The target was a flavodoxin from Bacilli, a small flavin-binding electron carrier. Its binding site combined acidic helix surfaces with loops bearing more carboxylates, several aromatic rings and a neighbouring leucine and threonine.

Target sequence: MTKVLIVYASLTGNTRTGAHILEEAFKELDTDVDVLESYDADPFEYEDYDICVVGTYTYGTDADLPDEIVDFYEELEDVDLDGKVYGVFGSGDVFYVGKYCLCVDYFEEQFEKTGAQKGANGIKYNLDPDEEATTNLKSFAKELVAKLEQMN

Starting design, a 71-residue minibinder: SERRKESLQAAENPVERHMKILQYRLLAATERFEAGEGDPDVLEAEIASLRRQLAVLVERQKELQARRKAA

The two are predicted to dock like this:
Amino acid sequence: MTKVLIVYASLTGNTRTGAHILEEAFKELDTDVDVLESYDADPFEYEDYDICVVGTYTYGTDADLPDEIVDFYEELEDVDLDGKVYGVFGSGDVFYVGKYCLCVDYFEEQFEKTGAQKGANGIKYNLDPDEEATTNLKSFAKELVAKLEQMN
Amino acid sequence: SERRKESLQAAENPVERHMKILQYRLLAATERFEAGEGDPDVLEAEIASLRRQLAVLVERQKELQARRKAA
Repeated sequence: MTKVLIVYASLTGNTRTGAHILEEAFKELDTDVDVLESYDADPFEYEDYDICVVGTYTYGTDADLPDEIVDFYEELEDVDLDGKVYGVFGSGDVFYVGKYCLCVDYFEEQFEKTGAQKGANGIKYNLDPDEEATTNLKSFAKELVAKLEQMN
Repeated sequence: SERRKESLQAAENPVERHMKILQYRLLAATERFEAGEGDPDVLEAEIASLRRQLAVLVERQKELQARRKAA
């Protein structure tokens, strides 16, 4: 049975909502999905999973990583995820011109160091997920499972 | 564990910082709305969004504090 781990950092609930949309989508795809906030997670836990997901927000003029996920991010590059699929999503705020959802890109770059393969384009949405973002997140879950199946 | 306590403390810092930022944005949006500047429907939606986010941050702060003390 395909195993999925979603790790997320959320400040105002917008990323948590995205994580739960994904959790339900993965359950509908008959996967065994676990969801953890970043302060409860260690990136080496991904070794026990087939699909590795990160959700992270970007709210600020400097587009720094959320303080609570920095150590997770830094340690991730040391994990061997060869044969696994990754995907990244996150909430941003268009108020911060030029900085929209950059933390999604930072985590995609970090996952590339692990040997994991990208399963879908990163999902970026403004604040709370709207109907378009919800649809995109559901498609994202399907794409990650499909990519893993192509690799097996 | 020590790592979990440090991570929980790190999660509290952005809550405090963001509350200050959103309070300032809420003040500025409210002043624009009262001055009749811009689209009133857009400003009302922005003000409502900022208030909801501030309420969530208050609860988030309580949750993180409780988890840190229990760790």

The binder met this site with two helices. Arginines along the first paired with target carboxylates, while binder Val15 and His18 rested against target Leu11. From the second helix, binder Leu57 covered target Leu11 and Thr12. All structures and changes in binding described here were computed, not measured. Each candidate was made from the template, meaning the best design up to that point.

## Ala10Val

The Ala10Val candidate was predicted to perform far worse than the starting design, which remained the template. Binder Ala10, in the first helix, had only grazed target Asp67 and Glu68. With valine, the binder could not be placed reliably. A branched side chain may have crowded that loop, but no dependable contacts were available to confirm this.

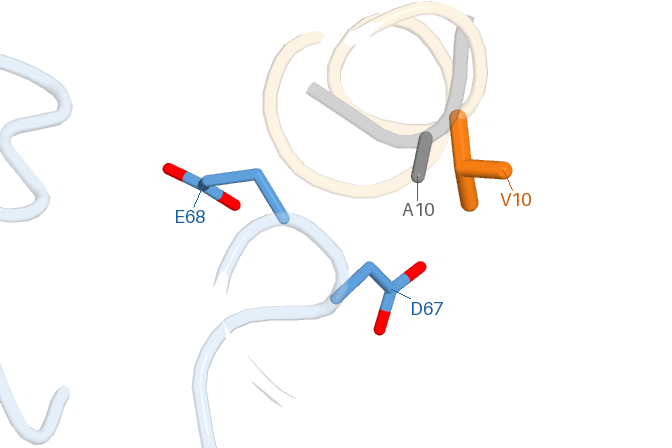
Ala10Val laid onto the earlier pose, with the old side chain gray, the new one orange and target Asp67 and Glu68 blue. Each close-up shows one of several predicted models, with close polar atoms joined by dashes; the text goes by what most predictions agree on, which may be fewer bonds.

## Arg17Leu

With Arg17Leu, modelled engagement with the target strengthened. This first-helix position gave up a salt bridge to target Asp67, and the leucine only brushed target Thr61 and Tyr96. The binder shifted, bringing its His18 against target Asp93 and Tyr96 and its Ile21 against target Phe95, although its Arg3 and Arg4 lost salt bridges. The gain probably owed more to repositioning than to leucine's own contacts. This candidate became the template.

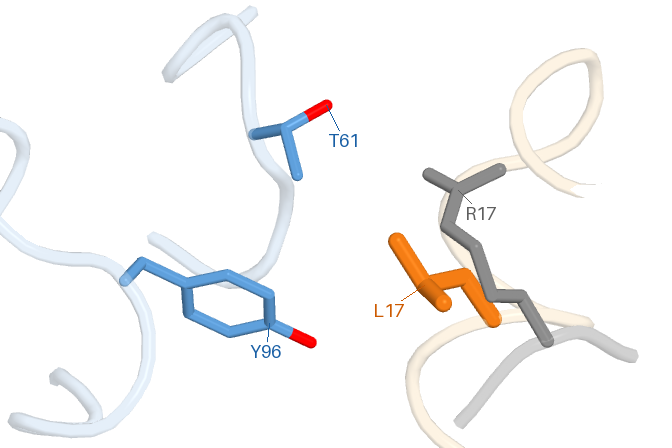
Arg17Leu near target Thr61 and Tyr96, with the old binder laid onto the new pose.

## His18Val and Leu57Phe

Predicted binding deteriorated when His18Val and Leu57Phe were combined, and neither was kept. Binder Val18 touched target Leu11 and Tyr59 but lacked histidine's contact with target Asp93 and its hydrogen bond to target Tyr96. Binder Phe57 covered the same residues as leucine had. The missing hydrogen bond was a plausible cost, though the two effects could not be separated.

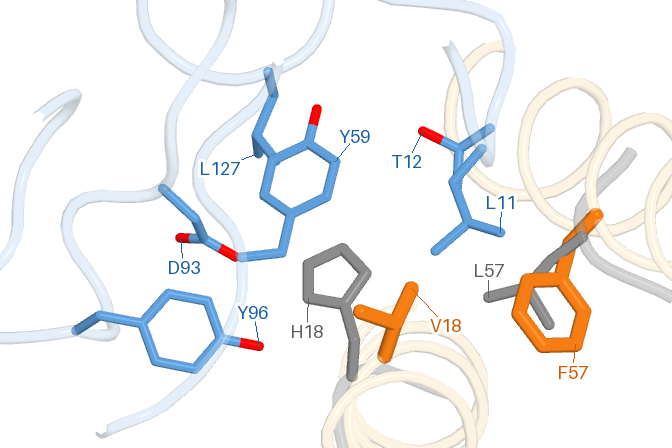
His18Val and Leu57Phe among target Leu11, Thr12, Tyr59, Asp93 and Tyr96.

## Pro14Asp

Pro14Asp improved computed binding and was carried forward. The proline, in the first helix, had skimmed target Tyr59 and Gly60. In a shifted pose, aspartate lay against target Pro66 and Asp67 and hydrogen-bonded to the backbone of target Asp67 and Glu68. Binder Arg3 and Arg4 recovered their salt bridges, while binder His18 and Ile21 lost their recent gains. Backbone bonding, perhaps helped by removing a proline from a helix, seemed to outweigh the repulsion between nearby carboxylates.

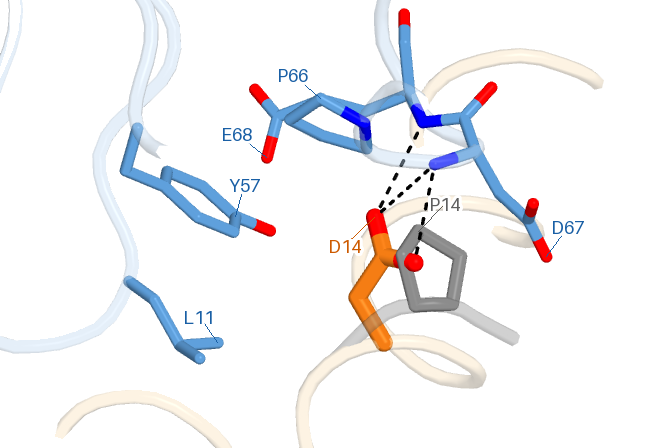
Pro14Asp beside target Pro66, Asp67 and Glu68, with the old binder laid onto the new pose.

## His18Tyr

The His18Tyr candidate was predicted to outperform the template, and replaced it. Binder His18 had been resting on target Leu11 and Tyr59. Tyrosine kept both contacts, reached target Thr12 and Tyr96, and formed a hydrogen bond with the latter. Its longer, hydroxyl-tipped side chain apparently filled the space between these loops more completely.

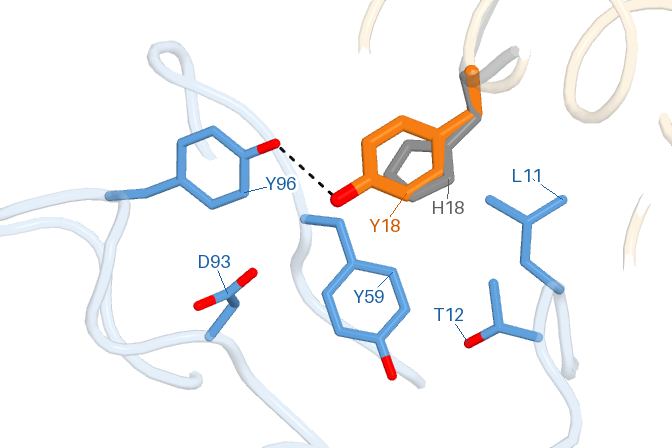
His18Tyr with target Leu11, Thr12, Tyr59 and Tyr96.

## Arg52His

After Arg52His, expected engagement remained about level, and the template was unchanged. Binder Arg52, in the second helix, had made only glancing contact with target Asn14, and histidine found no consistent partner. There was probably little to lose at this peripheral position.

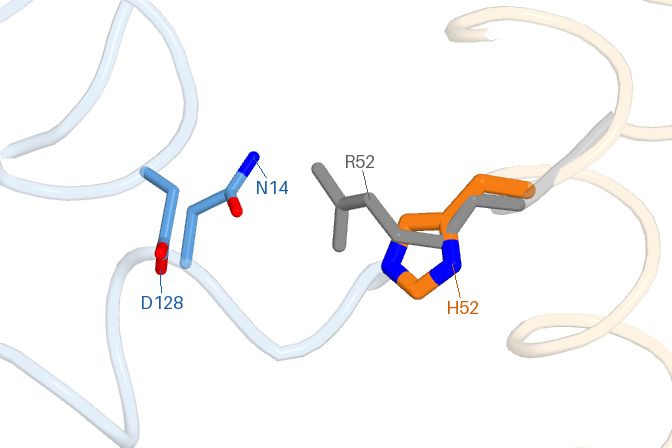
Arg52His with target Asn14 and Asp128.

## Arg3Glu and Val15Gln

Combining Arg3Glu and Val15Gln in the first helix made predicted binding deteriorate sharply, so both were dropped. Binder Arg3 had formed salt bridges with target Asp42 and Glu75, whereas glutamate put a negative charge beside the latter. Binder Gln15 still touched target Leu11, as valine had. Charge reversal was the likelier cause, although neither substitution was tested alone.

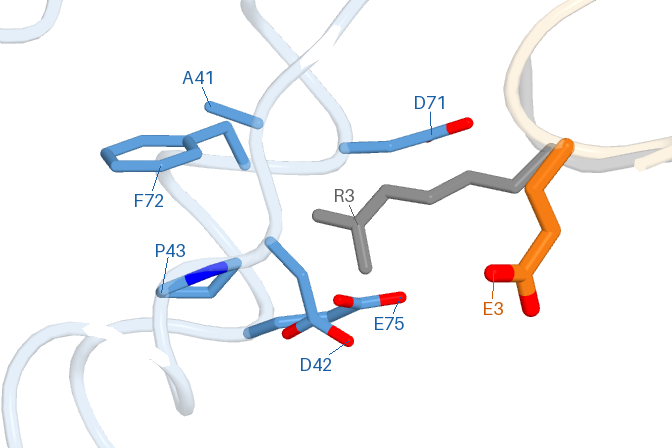
Arg3Glu with target Asp42, Asp71 and Glu75.

## Leu57Thr

Leu57Thr greatly weakened modelled binding and was not retained. Leucine had sat against target Leu11 and Thr12, which the shorter, more polar threonine hardly reached. Binder Tyr18 also lost its packing against target Tyr96. This suggested that nonpolar contact from the second helix helped seat the first as well.

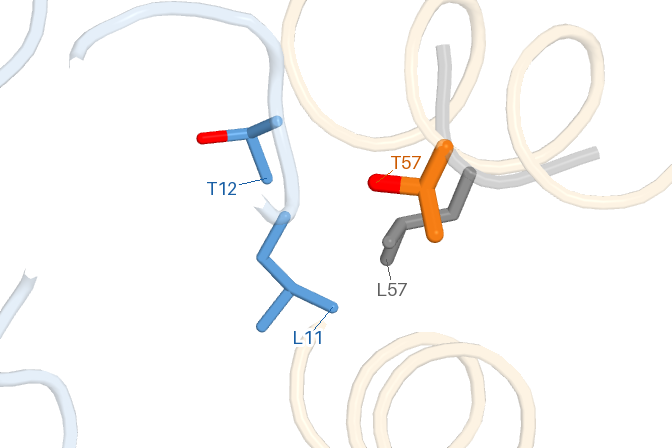
Leu57Thr opposite target Leu11 and Thr12.

## Arg67His

The Arg67His candidate performed on par with the template in the predictions, and arginine stayed. Near the end of the binder's second helix, either side chain lay against target Tyr39 and hydrogen-bonded to it. Histidine thus appeared able to do the same job.

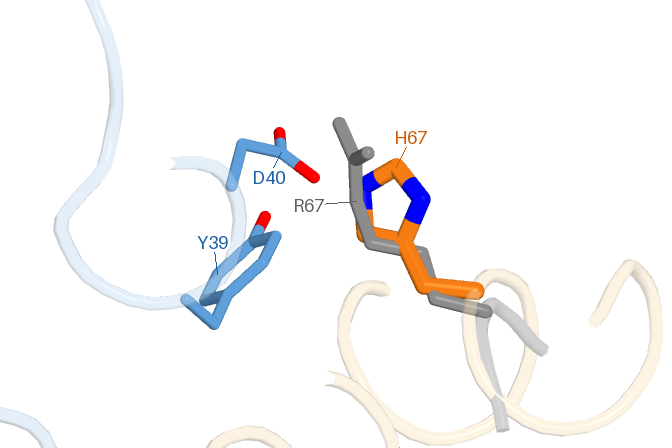
Arg67His beside target Tyr39 and Asp40.

## Arg25Ile

With Arg25Ile, computed engagement fell steeply, and the candidate was set aside. From the first helix, binder Arg25 had made a salt bridge to target Asp93, leaned on target Phe95 and hydrogen-bonded to target Tyr96. Isoleucine held none of these contacts. Binder Arg3 also let go of target Asp42, and binder Tyr18 lost its hydrogen bond. This acidic, aromatic loop seemed to reward arginine's combination of reach and charge.

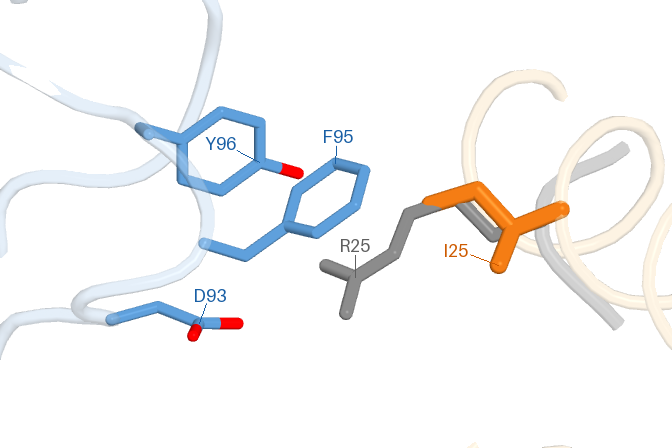
Arg25Ile with target Asp93, Phe95 and Tyr96.

## Arg4Phe and Asp14Phe

Under Arg4Phe and Asp14Phe together, predicted binding dropped far below that of the template, which stood. Binder position 4 traded a salt bridge to target Asp40 for packing against target Tyr39. Binder Phe14 touched target Leu11 but could not reproduce aspartate's hydrogen bonds to the target backbone, and binder Arg3 switched from target Asp42 to Asp71. The new nonpolar contacts apparently failed to repay the polar losses, though each substitution's share was unknown.

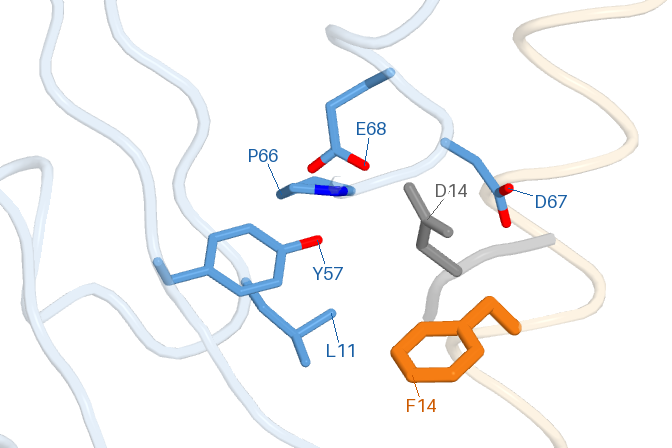
Asp14Phe with target Leu11, Pro66, Asp67 and Glu68.

## Ile21Val

Ile21Val had little effect on modelled binding and was not adopted. Both side chains, projecting from the first helix, only just reached target Tyr96. Trimming one carbon from so marginal a contact presumably cost little.

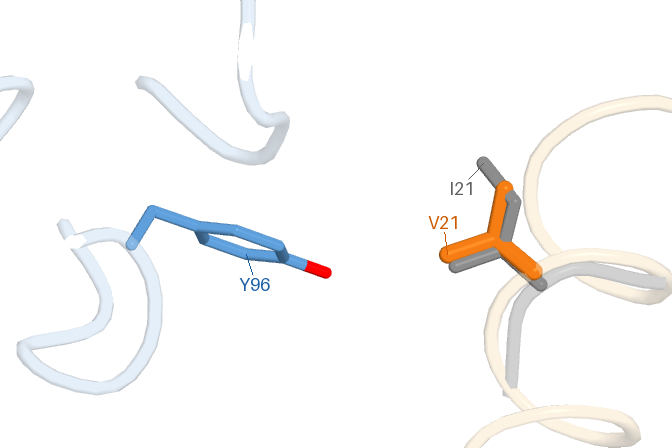
Ile21Val near target Tyr96.

## Arg3Glu and Asp14Glu

The candidate carrying Arg3Glu and Asp14Glu was predicted to perform far worse than the template and was discarded. Binder position 3 again lost its salt bridges. The longer binder Glu14 hydrogen-bonded to target Tyr57 and kept the backbone bond to target Asp67, but lost the one to target Glu68. Since Arg3Glu had appeared in another large decline, this result did not show that glutamate at binder position 14 was harmful by itself.

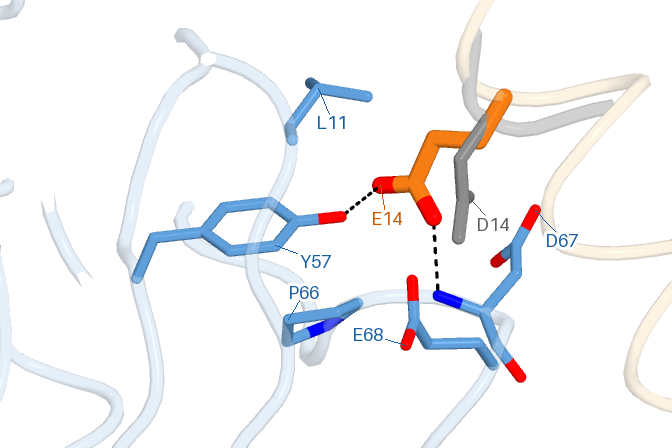
Asp14Glu with target Tyr57, Pro66, Asp67 and Glu68.

## Leu57Trp

With Leu57Trp, expected engagement faded severely, and leucine was retained. No trustworthy pose emerged, so contacts could not explain the result. Tryptophan may have been too bulky where leucine had met target Leu11 and Thr12. Taken with the threonine result, this pointed to a preference for a medium-sized hydrophobic side chain.

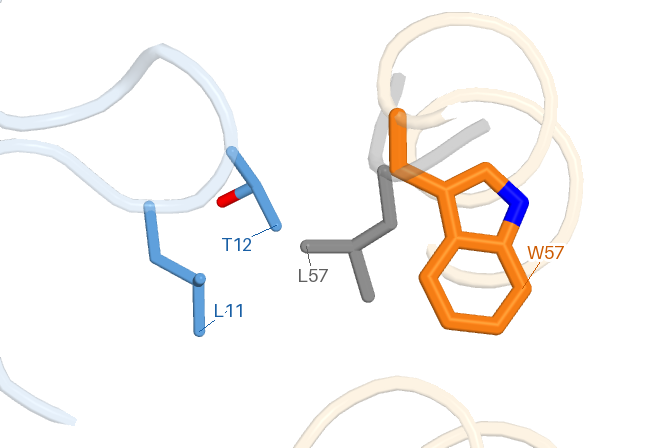
Leu57Trp with target Leu11 and Thr12.

## Ser7Arg and Leu17Arg

Ser7Arg and Leu17Arg together raised predicted binding above the template's, and both were carried forward. In the first helix, binder Arg7 kept serine's contact with target Tyr39 and added a hydrogen bond to the backbone of target Ala41 and a salt bridge to target Glu75. Binder Leu17 had by now no stable partner, and restoring arginine recovered the salt bridge to target Asp67.

Both substitutions suited an acidic surface, but neither could be credited alone. Removing binder Arg17 had helped earlier, so its value may have depended on the pose and neighbouring residues, which had since changed.

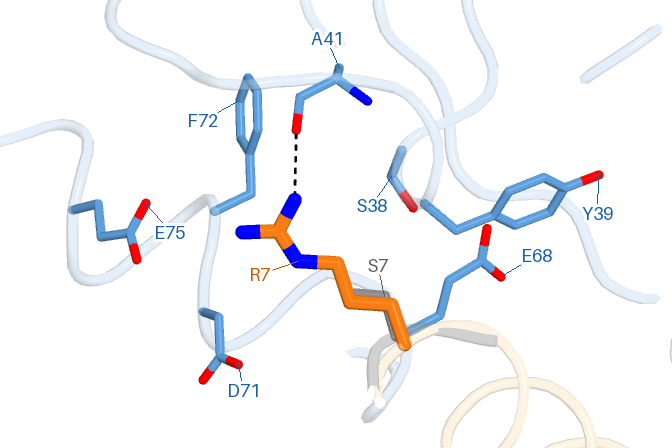
Ser7Arg with target Tyr39, Ala41 and Glu75.

## Arg7Leu

Arg7Leu left computed binding about the same, so the template kept arginine. Leucine still lay against target Tyr39 but made neither polar bond, to target Ala41 or to Glu75. Those bonds therefore seemed dispensable. The preceding gain might have come from binder Arg17, or from having a larger side chain than serine at binder position 7.

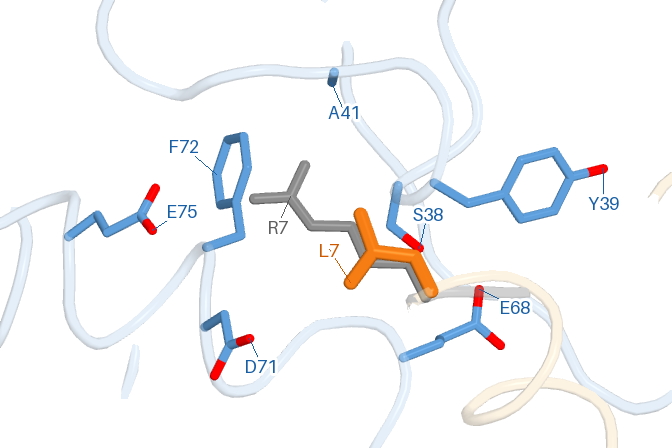
Arg7Leu with target Tyr39, Ala41 and Glu75.

## Tyr18Glu

The Tyr18Glu candidate was predicted to perform worse than the template and was not kept. Glutamate retained contact with target Leu11 alone, losing tyrosine's packing against target Tyr59 and Tyr96 and its hydrogen bond to the latter. A carboxylate was probably a poor replacement for a ring among aromatic residues on an already acidic surface.

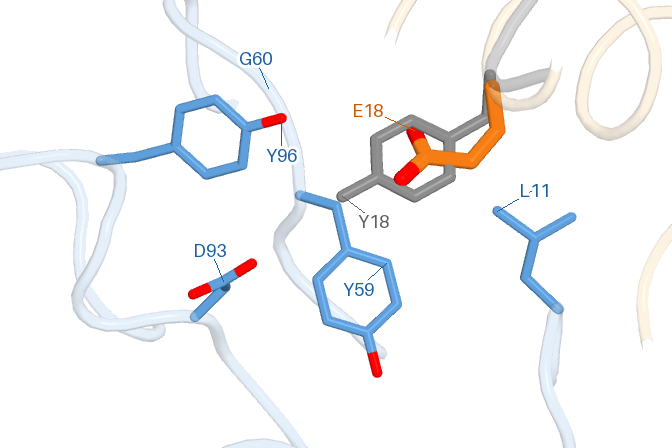
Tyr18Glu with target Leu11, Tyr59, Asp93 and Tyr96.

## The resulting design

The best design overall carried Ser7Arg, Pro14Asp and His18Tyr, with binder position 17 back at its original arginine. It was predicted to bind far better than the starting design, and its interface was modelled with confidence.

Final sequence: SERRKERLQAAENDVERYMKILQYRLLAATERFEAGEGDPDVLEAEIASLRRQLAVLVERQKELQARRKAA

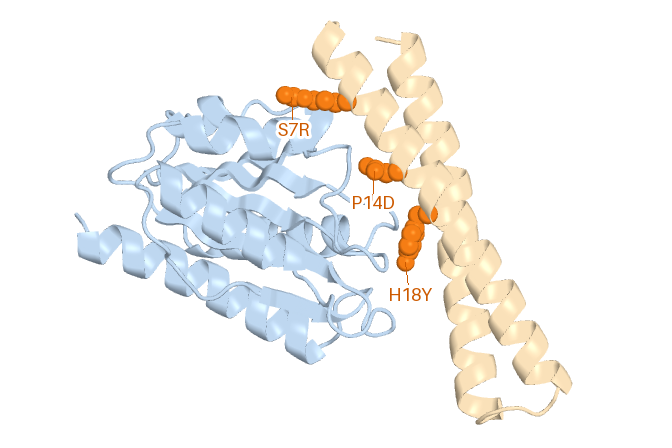
The whole final complex, with the target pale blue, the binder pale orange and side chains that differ from the start as orange spheres.

The predictions favored a binder with a close-fitting nonpolar centre flanked by arginines. At the centre, binder position 57 did best as leucine against target Leu11 and Thr12, and position 18 as tyrosine, which could both pack among the target's loops and hydrogen-bond to its Tyr96. Binder position 14 favored aspartate bonded to the backbone of target Asp67 and Glu68, despite their like charge.

Among the binder's arginines, the clearest case was Arg25, facing target Asp93, Phe95 and Tyr96. Support for binder Arg3, Arg4 and Arg17 came only from paired substitutions, and was mixed for Arg17. Binder positions 7, 21, 52 and 67 each tolerated a replacement. On the binder, the predictions argued against valine in place of the small Ala10, a small polar or very bulky residue at 57, loss of the ring at 18, a short nonpolar side chain at 25 and, probably, a negative charge at 3.